Researcher: The target is the U6 snRNA-associated Sm-like protein LSm1 from Hamiltosporidium, and the binder is a nanobody, numbered sequentially along its chain.

Target sequence: MNNNENVLGTTDFEEFLDKEIVIMLWDGRQIYGILRSFDQYNSITIQNTREIYIHEKLYSEKDIGLVIVRGENIILLGTYKGFLNNFNKMDYLKFCEMTSAIKS

Starting nanobody: QVKLQQSGGGLVQPGGSLRLSCAASESMSSFFLTGWYRQAPGNQRELVATILSDGSTRYADSVKGRFTISRDNAKNTVYLQMNNLEPGDTAVYYCNLAEFVGEFLFTHYWGQGTQVTVSS

Computed backbone of the complex, before any changes:
């Protein structure tokens, strides 16, 4: 099974240009969007970006638009291939209220 | 559901040391990312340290050189060794584990929190 798209860290952004990607960040966030640019310092620009939140069988997402991500903050980058069918989408505000109550 | 049990913490004088532990109810090898966060009263929860399944680590600037994160897969435990503690390290510390639930998707599990107090 080939996992080249799931490399730890980032070394070559050119092959992902104009593709929908998923990114895992060192602070635990997961985001996806369309890779539009990168620079010599490995900072990238992503369009139509969504941050994804998952709790058990539920998920939610927040549209964060156009973002710049510093390359030093990226753990993994790969091609986005969609969501699992067995997850149920929840409204973002209700998701936040539910997860805040669980944590407290 | 994964359960996390934290231990360690307590009251210590400035310059002292503490070791926090976070034991998982499932195999630690299932968690590609583990870390410690802390929250002082009136502040937002902040990342302290992260360790990946391959052993790579990252630390907040405020704790670099003083704190060491580690994990022991045989004991299903992640540790935070805290040395040369300062009053500014006073907070509730939370462990966090992330597990893949799909291709490039993951979920977080949180420990119950452990109070660390550094009194001058």
């Amino acid at each position: 099974m080939n996992n080249n798209e799931n490399v730890l860290g980032t070394t070559d952004f050119e092959e992902f240009l104009d593709k929908e990607i998923v990114i895992m960040l060192w602070d635990g966030r997961q985001i996806y969007g369309i890779l539009r640019s990168f620079d010599q310092y490995n900072s990238i620009t992503i369009q139509n970006t969504r941050e994804i939140y998952i709790h058990e069988k539920l998920y939610s997402e927040k549209d964060i638009g156009l973002v710049i991500v510093r390359g030093e903050n990226i753990i993994l980058l790969g091609t986005y291939k969609g969501f699992l069918n067995n997850f149920n989408k929840m409204d973002y505000l209700k998701f936040c209220e539910m997860t805040s109550a669980i944590k407290s | 559901q994964v359960k996390l049990q934290q231990s360690g913490g307590g009251l210590v004088q400035p310059g002292g040391s503490l070791r926090l532990s976070c034991a998982a109810s499932e195999s630690m090898s299932s968690f590609f990312l583990t870390g410690w966060y802390r929250q002082a009263p009136g502040n937002q929860r902040e990342l302290v340290a992260t360790i990946l399944s391959d052993g790579s680590t990252r630390y907040a600037d405020s704790v670099k050189g003083r704190f060491t994160i580690s994990r022991d897969n045989a004991k299903n435990t992640v540790y935070l060794q805290m040395n040369n503690l300062e009053p500014g390290d006073t907070a509730v510390y939370y462990c966090n584990l992330a597990e893949f639930v799909g291709e490039f998707l993951f979920t977080h599990y949180w420990g119950q929190g452990t109070q660390v107090t550094v009194s001058s």

Where does the nanobody sit?

Modeller: Its CDR3 lies across the target's strands at V22, M24, Q30, I52 and I54, reaching a target loop around K81 and F83. CDR2 gathers around the target's W26, and CDR1 meets the target's M24. Every structure and outcome here is a prediction from a structural model, plausible but never measured.

Researcher: Round one changes T to Y at position 50 in CDR2, with L to Q at 105 and T to I at 107 in CDR3. How does that affect recognition of the target?

Modeller: Predicted recognition suffers badly, and no reliable pose emerges. The binder's T50 and T107 hydrogen bond to the target backbone at W26 and I54, while its L105 rests on the target's I52, I54 and F83. Disturbing those bonds or putting a polar amide on a greasy patch could each cost something. The starting sequence remains the working design.

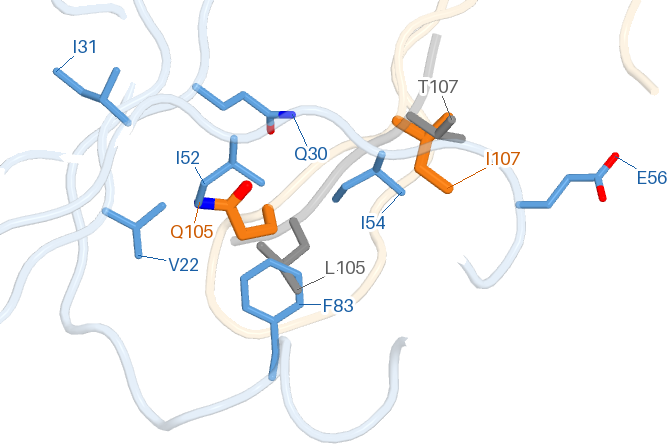
L to Q at 105 and T to I at 107 near target I52, I54 and F83, with old side chains gray, new ones orange and target residues blue. Only one of the repeated predictions is pictured each time, with dashes for its possible hydrogen bonds; some don't hold up in repeat predictions, and the text doesn't count them.

Researcher: Is V to F at position 101, in CDR3, favourable for binding?

Modeller: No, it is predicted to be unfavourable, so valine stays. The binder's V101 touches the target's I54 and F87, whereas phenylalanine reaches only F87. The larger ring probably fits less well between them.

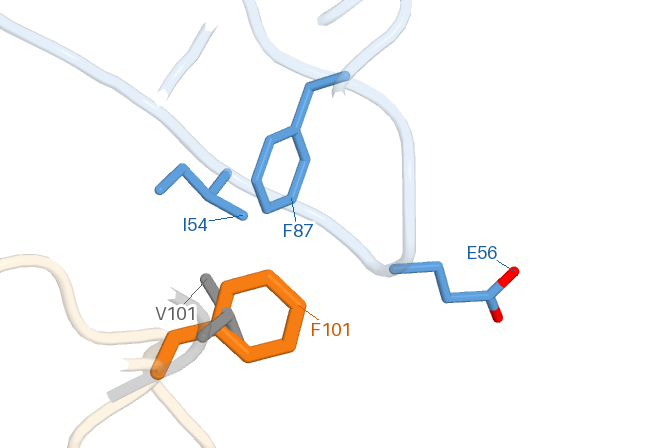
V to F at 101, with target I54, E56 and F87.

Researcher: Is binding worse or better with G to A at position 102, also in CDR3?

Modeller: Better, in the prediction, and A102 enters the working design. Neither residue makes lasting contact with the target, so contacts don't explain the gain. Alanine allows fewer backbone conformations than glycine and may steady the loop.

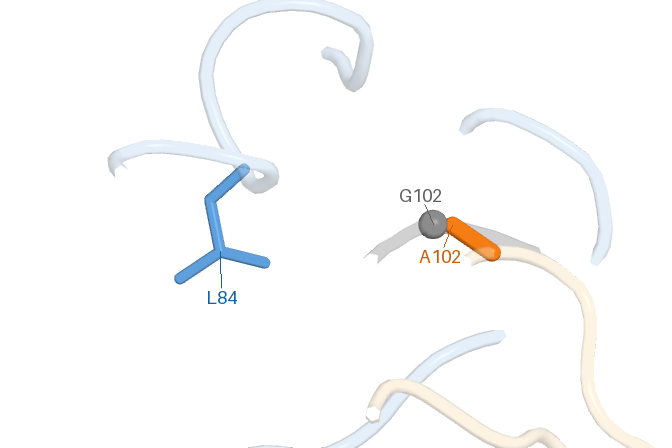
G to A at 102, with target L84.

Researcher: Before I order R to G at position 58, in CDR2, does it hurt binding?

Modeller: Yes, predicted binding suffers severely, with no dependable pose, so arginine stays. The binder's R58 lies against the target's W26 and hydrogen bonds to the target's N73 and E72 backbone. Glycine has no side chain for either job, which suggests this is an anchor.

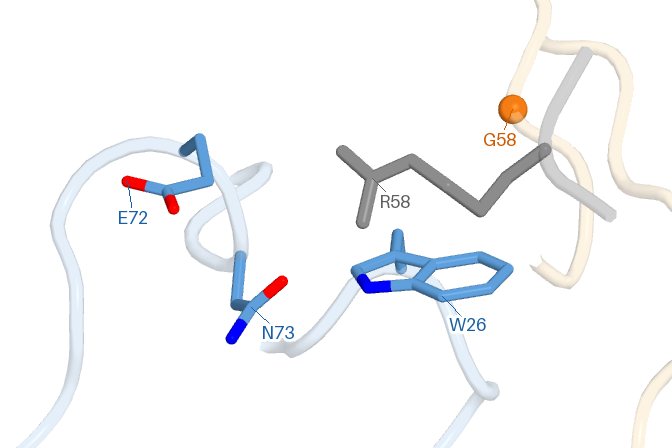
R to G at 58, with target W26, E72 and N73.

Researcher: What happens to recognition with R to N at position 58 plus F to W at 106, in CDR3?

Modeller: Modelled recognition suffers, and both are dropped. The binder's N58 still touches the target's W26 but loses the bonds to E72 and N73, probably being too short. At binder position 106, tryptophan keeps the target's M24 and Q30, trading G28 for V22 and I23. The binder's Y37 also gains packing on the target's D27. I suspect the lost hydrogen bonds, though the mutations aren't separated.

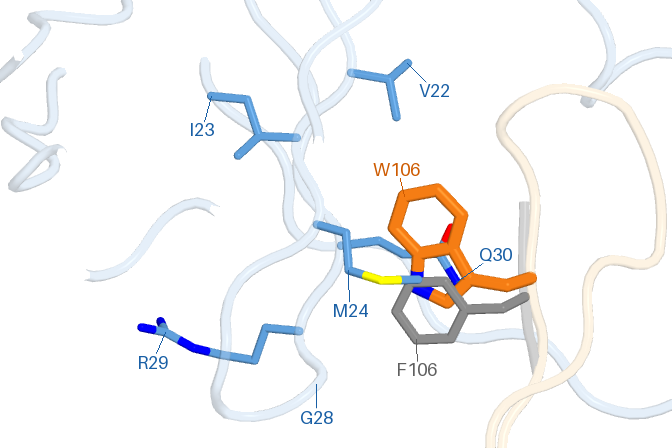
F to W at 106, with target V22, I23, M24, G28 and Q30.

Researcher: Would T to M at position 57 in CDR2, R to N at 58 and E to S at 103 in CDR3 be favourable?

Modeller: No, the prediction is unfavourable, and the working design stands. Binder position 57 only grazes the target's W26 either way, and N58 again lacks arginine's hydrogen bonds. The binder's S103 gives up a salt bridge with the target's K81 and merely brushes the target's E5 and F83. Added packing of binder L105 on target I52 doesn't compensate. Asparagine at 58 is the thread shared with the previous round.

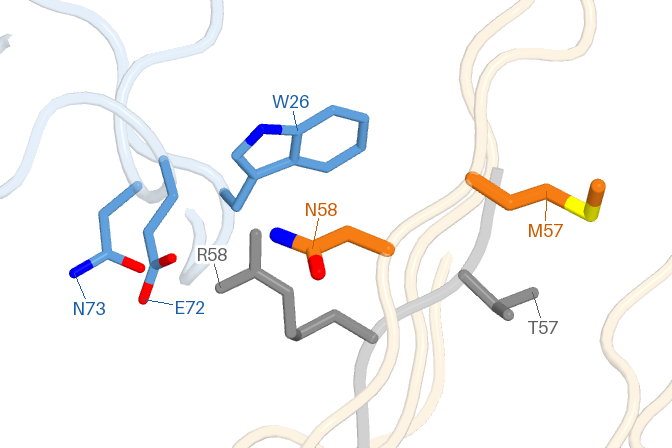
R to N at 58 and T to M at 57, with target W26, E72 and N73.

Researcher: Is binding worse or better with F to L at position 106 and T to E at 107?

Modeller: It is predicted to be better, and both join the working design. The binder's L106 gives up packing on the target's G28 and Q30 but keeps M24 and the backbone hydrogen bond to Q30. The binder's E107 touches the target's I54 and H55 and bonds to the E56 backbone, where threonine bonded to that of I54. Glutamate's longer reach may help, but the credit belongs to the pair.

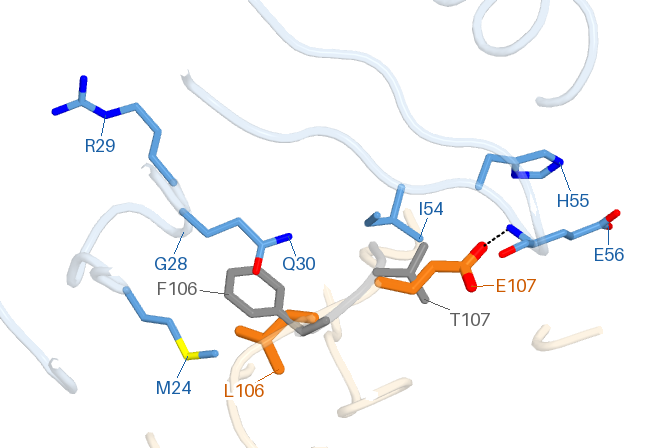
F to L at 106 and T to E at 107, with target M24, Q30, I54, H55 and E56.

Researcher: Does T to L at position 57 with L to M at 106 hurt binding?

Modeller: No, it is essentially neutral in the model, and neither is kept. Binder position 57 still only skims the target's W26. The binder's M106 repeats leucine's contacts with the target's M24 and Q30, so either medium-sized hydrophobic side chain seems to serve.

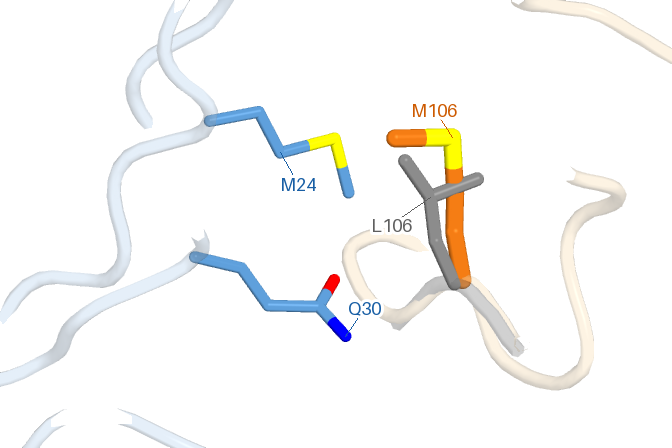
L to M at 106, with target M24 and Q30.

Researcher: How does recognition respond to F to L at position 100, L to Y at 105 and E to Y at 107, all in CDR3?

Modeller: It is predicted to fall sharply, without a trustworthy pose, so all are dropped. In the working design, F100 covers the target's M24, L105 meets the target's I54, F83, L84 and F87, and E107 bonds to the target's E56 backbone. The mutations remove one ring and the carboxylate and add rings elsewhere, and I can't tell which matters most.

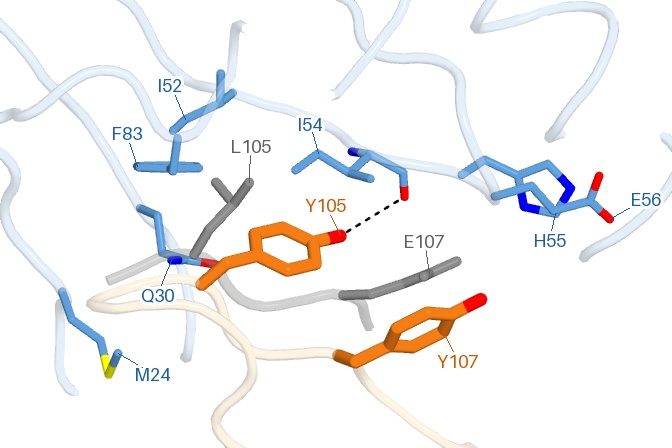
L to Y at 105 and E to Y at 107, with target I52, I54, H55, E56 and F83.

Researcher: Are E to L at position 103, F to T at 104 and L to E at 106 favourable together?

Modeller: No, they are computed to be strongly unfavourable, with no convincing pose, and none is kept. The binder's E103 now sits near the target's like-charged E5, so replacing it might seem harmless. But threonine is much smaller than the binder's F104, which covers the target's E5, V22, G78 and F83, and the binder's E106 would bring a charge to the target's hydrophobic M24. Either could contribute.

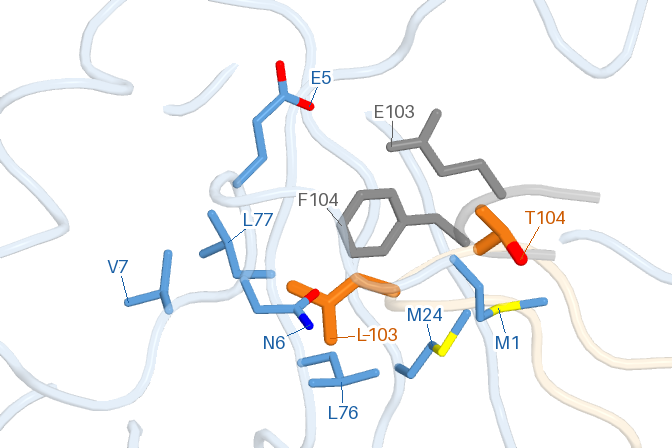
F to T at 104 and E to L at 103, laid onto the earlier design's pose, with target E5, M24, L76 and L77.

Researcher: Is binding worse or better with T to M at position 50, F to Q at 104 and L to W at 105?

Modeller: The prediction is better, and all three go into the working design. The binder's W105 spreads over the target's V22, Q30, Y32, I52, I54, Y80 and L84, a broad, largely hydrophobic surface suited to an indole ring. The binder's Q104 touches the target's V22 and K81 and hydrogen bonds to the backbone at T79 and K81, which a phenyl ring cannot do. The binder's M50 keeps packing on the target's W26 but loses threonine's hydrogen bond.

Elsewhere, binder E103 regains its salt bridge to target K81 and touches F83, binder V101 gains target I54, and binder L47 leaves target D27. The round doesn't single out one mutation.

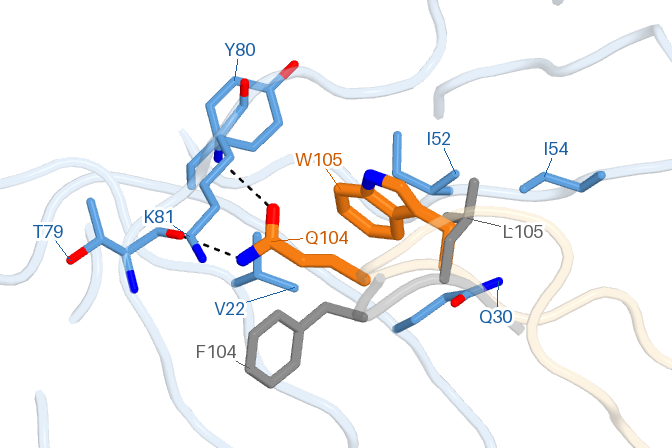
L to W at 105 and F to Q at 104, with target V22, Q30, I52, I54, T79, Y80 and K81.

Researcher: Before I order E to P at position 103 with W to L at 105, does that hurt binding?

Modeller: Yes, predicted binding suffers greatly, and the working design stays. The binder's P103 loses the salt bridge to the target's K81 and hardly reaches F83. The binder's L105 falls back on the target's I54, F83, L84 and F87, a smaller footprint than tryptophan's. Binder V101 also loses target I54, and binder Q104 shifts its packing from target K81 to F83, suggesting the loop sits differently.

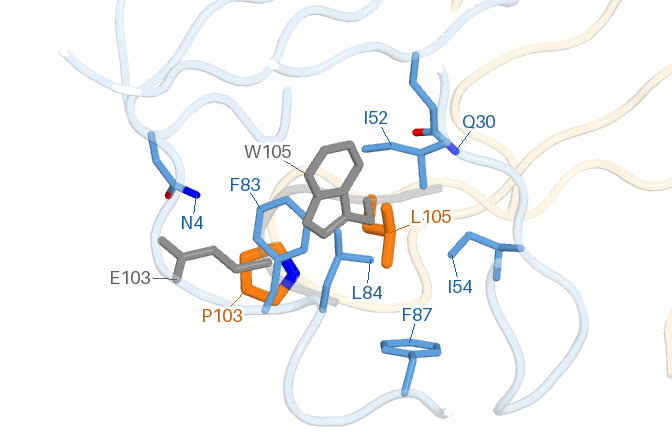
W to L at 105 and E to P at 103, with target Q30, I52, I54, F83, L84 and F87.

Researcher: What do S to R at position 56 in CDR2, Q to I at 104 and W to L at 105 do to recognition?

Modeller: Recognition is expected to suffer, so none is carried forward. The binder's R56 leans on the target's W26, which serine only grazed. The binder's I104 touches the target's V22, L76, L77 and F83 but lacks glutamine's hydrogen bonds, and the binder's L105 covers just the target's I52, F83 and L84. Neighbouring CDR3 contacts shuffle too, and the new packing apparently doesn't repay the losses.

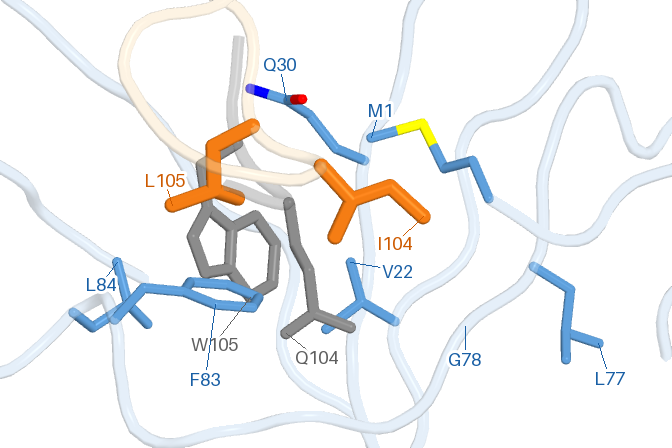
Q to I at 104 and W to L at 105, with target V22, Q30, L77, F83 and L84.

Researcher: Is going back from M to T at position 50 favourable?

Modeller: It is predicted to be neutral, and M50 stays. Threonine restores the hydrogen bond to the target's W26 backbone, and binder L47 touches target D27 again. Both residues pack on W26, so the gain in round eleven probably came from the mutations at 104 and 105.

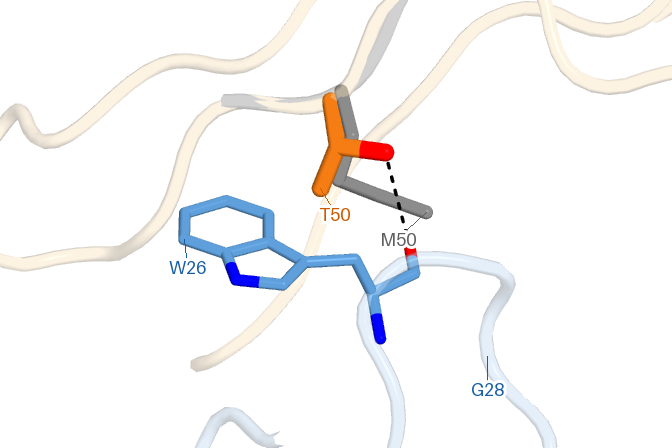
M to T at 50, with target W26 and G28.

Researcher: Is binding worse or better with L to R at position 33 in CDR1, S to R at 56 and E to P at 103?

Modeller: Far worse in the model, which finds no reliable pose, so the working design holds. The binder's L33 rests on the target's M24, where arginine would bring a charge to a hydrophobic contact. Proline also removes the salt bridge to the target's K81, while binder S56 had little contact to lose. This round alone can't assign blame.

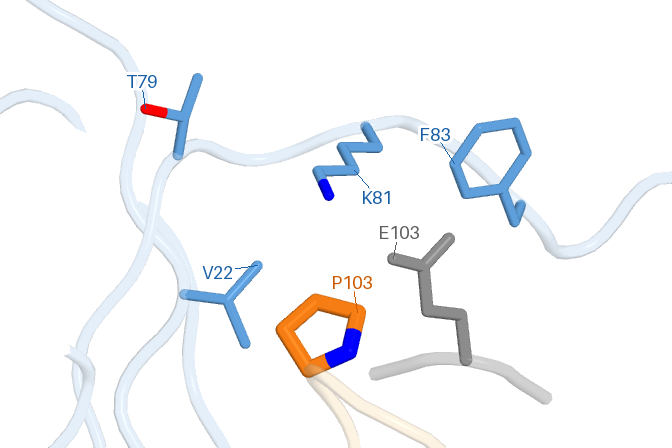
E to P at 103, laid onto the earlier design's pose, with target V22, T79, K81 and F83.

Researcher: Does S to R at position 56 with Q to I at 104 hurt binding?

Modeller: Yes, predicted binding suffers even with W105 present, and both are dropped. The binder's R56 again lies on the target's W26. The binder's I104 touches the target's V22 and L76, but the bonds to the T79 and K81 backbone are gone, which is the likelier cost.

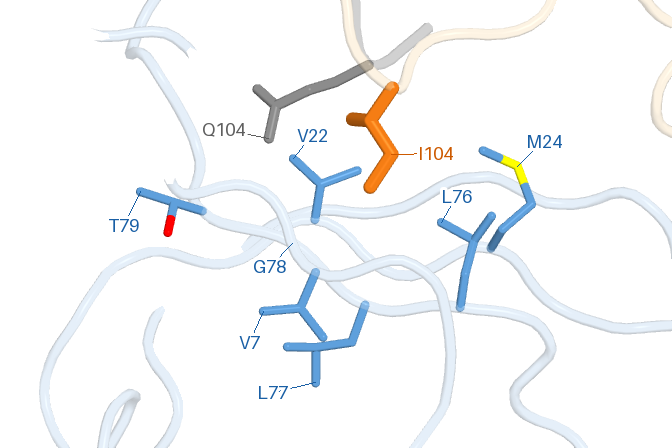
Q to I at 104, with target V22, L76, G78 and T79.

Researcher: How does recognition fare with S to R at position 56 and E to P at 103?

Modeller: Predicted recognition looks essentially the same, so the working design is unchanged. The binder's R56 packs on the target's W26 and bonds to the I75 backbone. The binder's P103 trades the target's K81 and F83 for L84, and binder Q1 loses a hydrogen bond to target E56. Gains and losses may cancel, but the salt bridge appears dispensable here.

This is round fifteen without arginine at 33, which pins that collapse on adding it. It also points, less directly, to leucine at 105 in round twelve and isoleucine at 104 in round sixteen.

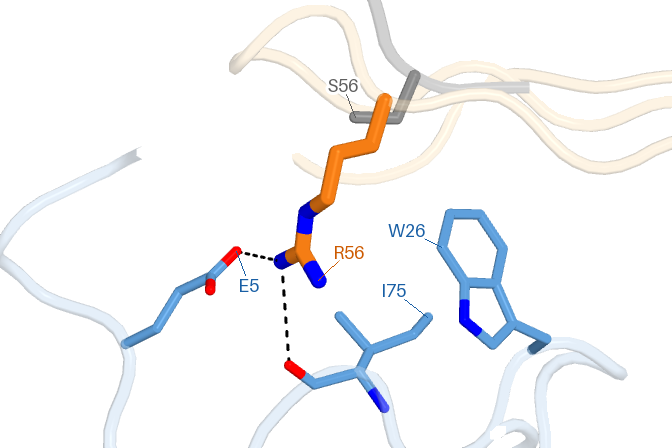
S to R at 56, with target E5, W26 and I75.

Researcher: Is L to R at position 33 with Q to I at 104 favourable?

Modeller: No, it is predicted to be highly unfavourable, with no credible pose, and neither is kept. It gives up leucine's contact with the target's M24 and glutamine's bonds to the target's T79 and K81. Earlier designs with I104 still held a pose, so the charge at binder position 33 is again the main suspect.

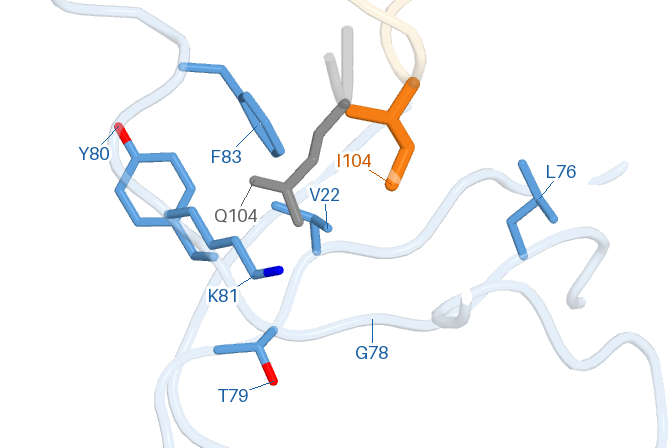
Q to I at 104, with target V22, L76, T79, Y80 and K81.

Researcher: Is binding worse or better with D to Y at position 54, in CDR2, and F to Y at 100?

Modeller: Much worse by prediction, with no dependable pose, so both are dropped. The binder's D54 has no lasting target contact, while its F100 sits on the target's M24. An added hydroxyl may suit that hydrophobic spot poorly, but tyrosine at 54 could also disturb CDR2.

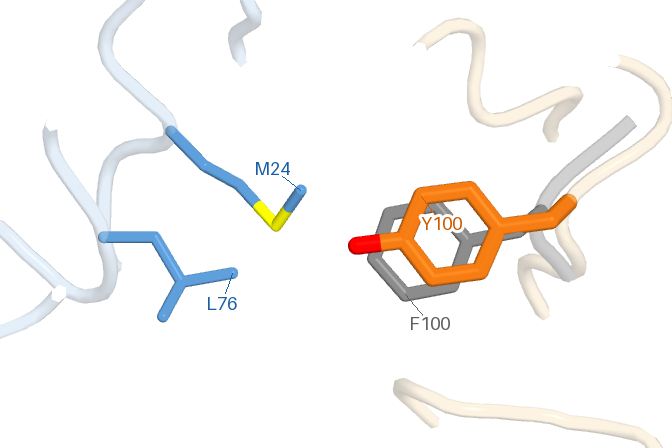
F to Y at 100, laid onto the earlier design's pose, with target M24 and L76.

Researcher: Which design comes out best overall?

Modeller: The working design from round eleven, carrying M50, A102, Q104, W105, L106 and E107. It is predicted to bind far better than the start, with a confidently modelled interface.

Final nanobody: QVKLQQSGGGLVQPGGSLRLSCAASESMSSFFLTGWYRQAPGNQRELVAMILSDGSTRYADSVKGRFTISRDNAKNTVYLQMNNLEPGDTAVYYCNLAEFVAEQWLEHYWGQGTQVTVSS

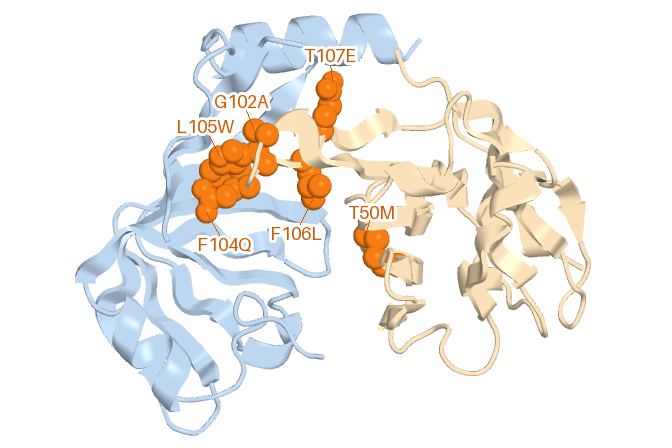
The whole final complex, with the target pale blue, the binder pale orange and side chains that differ from the start as orange spheres.

Researcher: So what does this target want from a binder?

Modeller: The predictions favour hydrophobic cover over the target's M24, from binder F32, L33, F100 and leucine or methionine at 106. They favour binder R58, long enough to lie on the target's W26 and bond to E72 and N73. In CDR3 they favour a compact valine at 101, alanine over glycine at 102 and a broad tryptophan at 105, flanked by Q104 and E107 bonding to the target's backbone. Those last three each arrived with other mutations, so their individual shares are less certain.

Binder positions 50, 56, 57 and 103 show some tolerance. The predictions argue against shortening R58, putting phenylalanine at 101 and placing a charge at 33. More tentatively, they warn against a charge at 106, replacing F100, isoleucine at 104 and shrinking W105 back to leucine.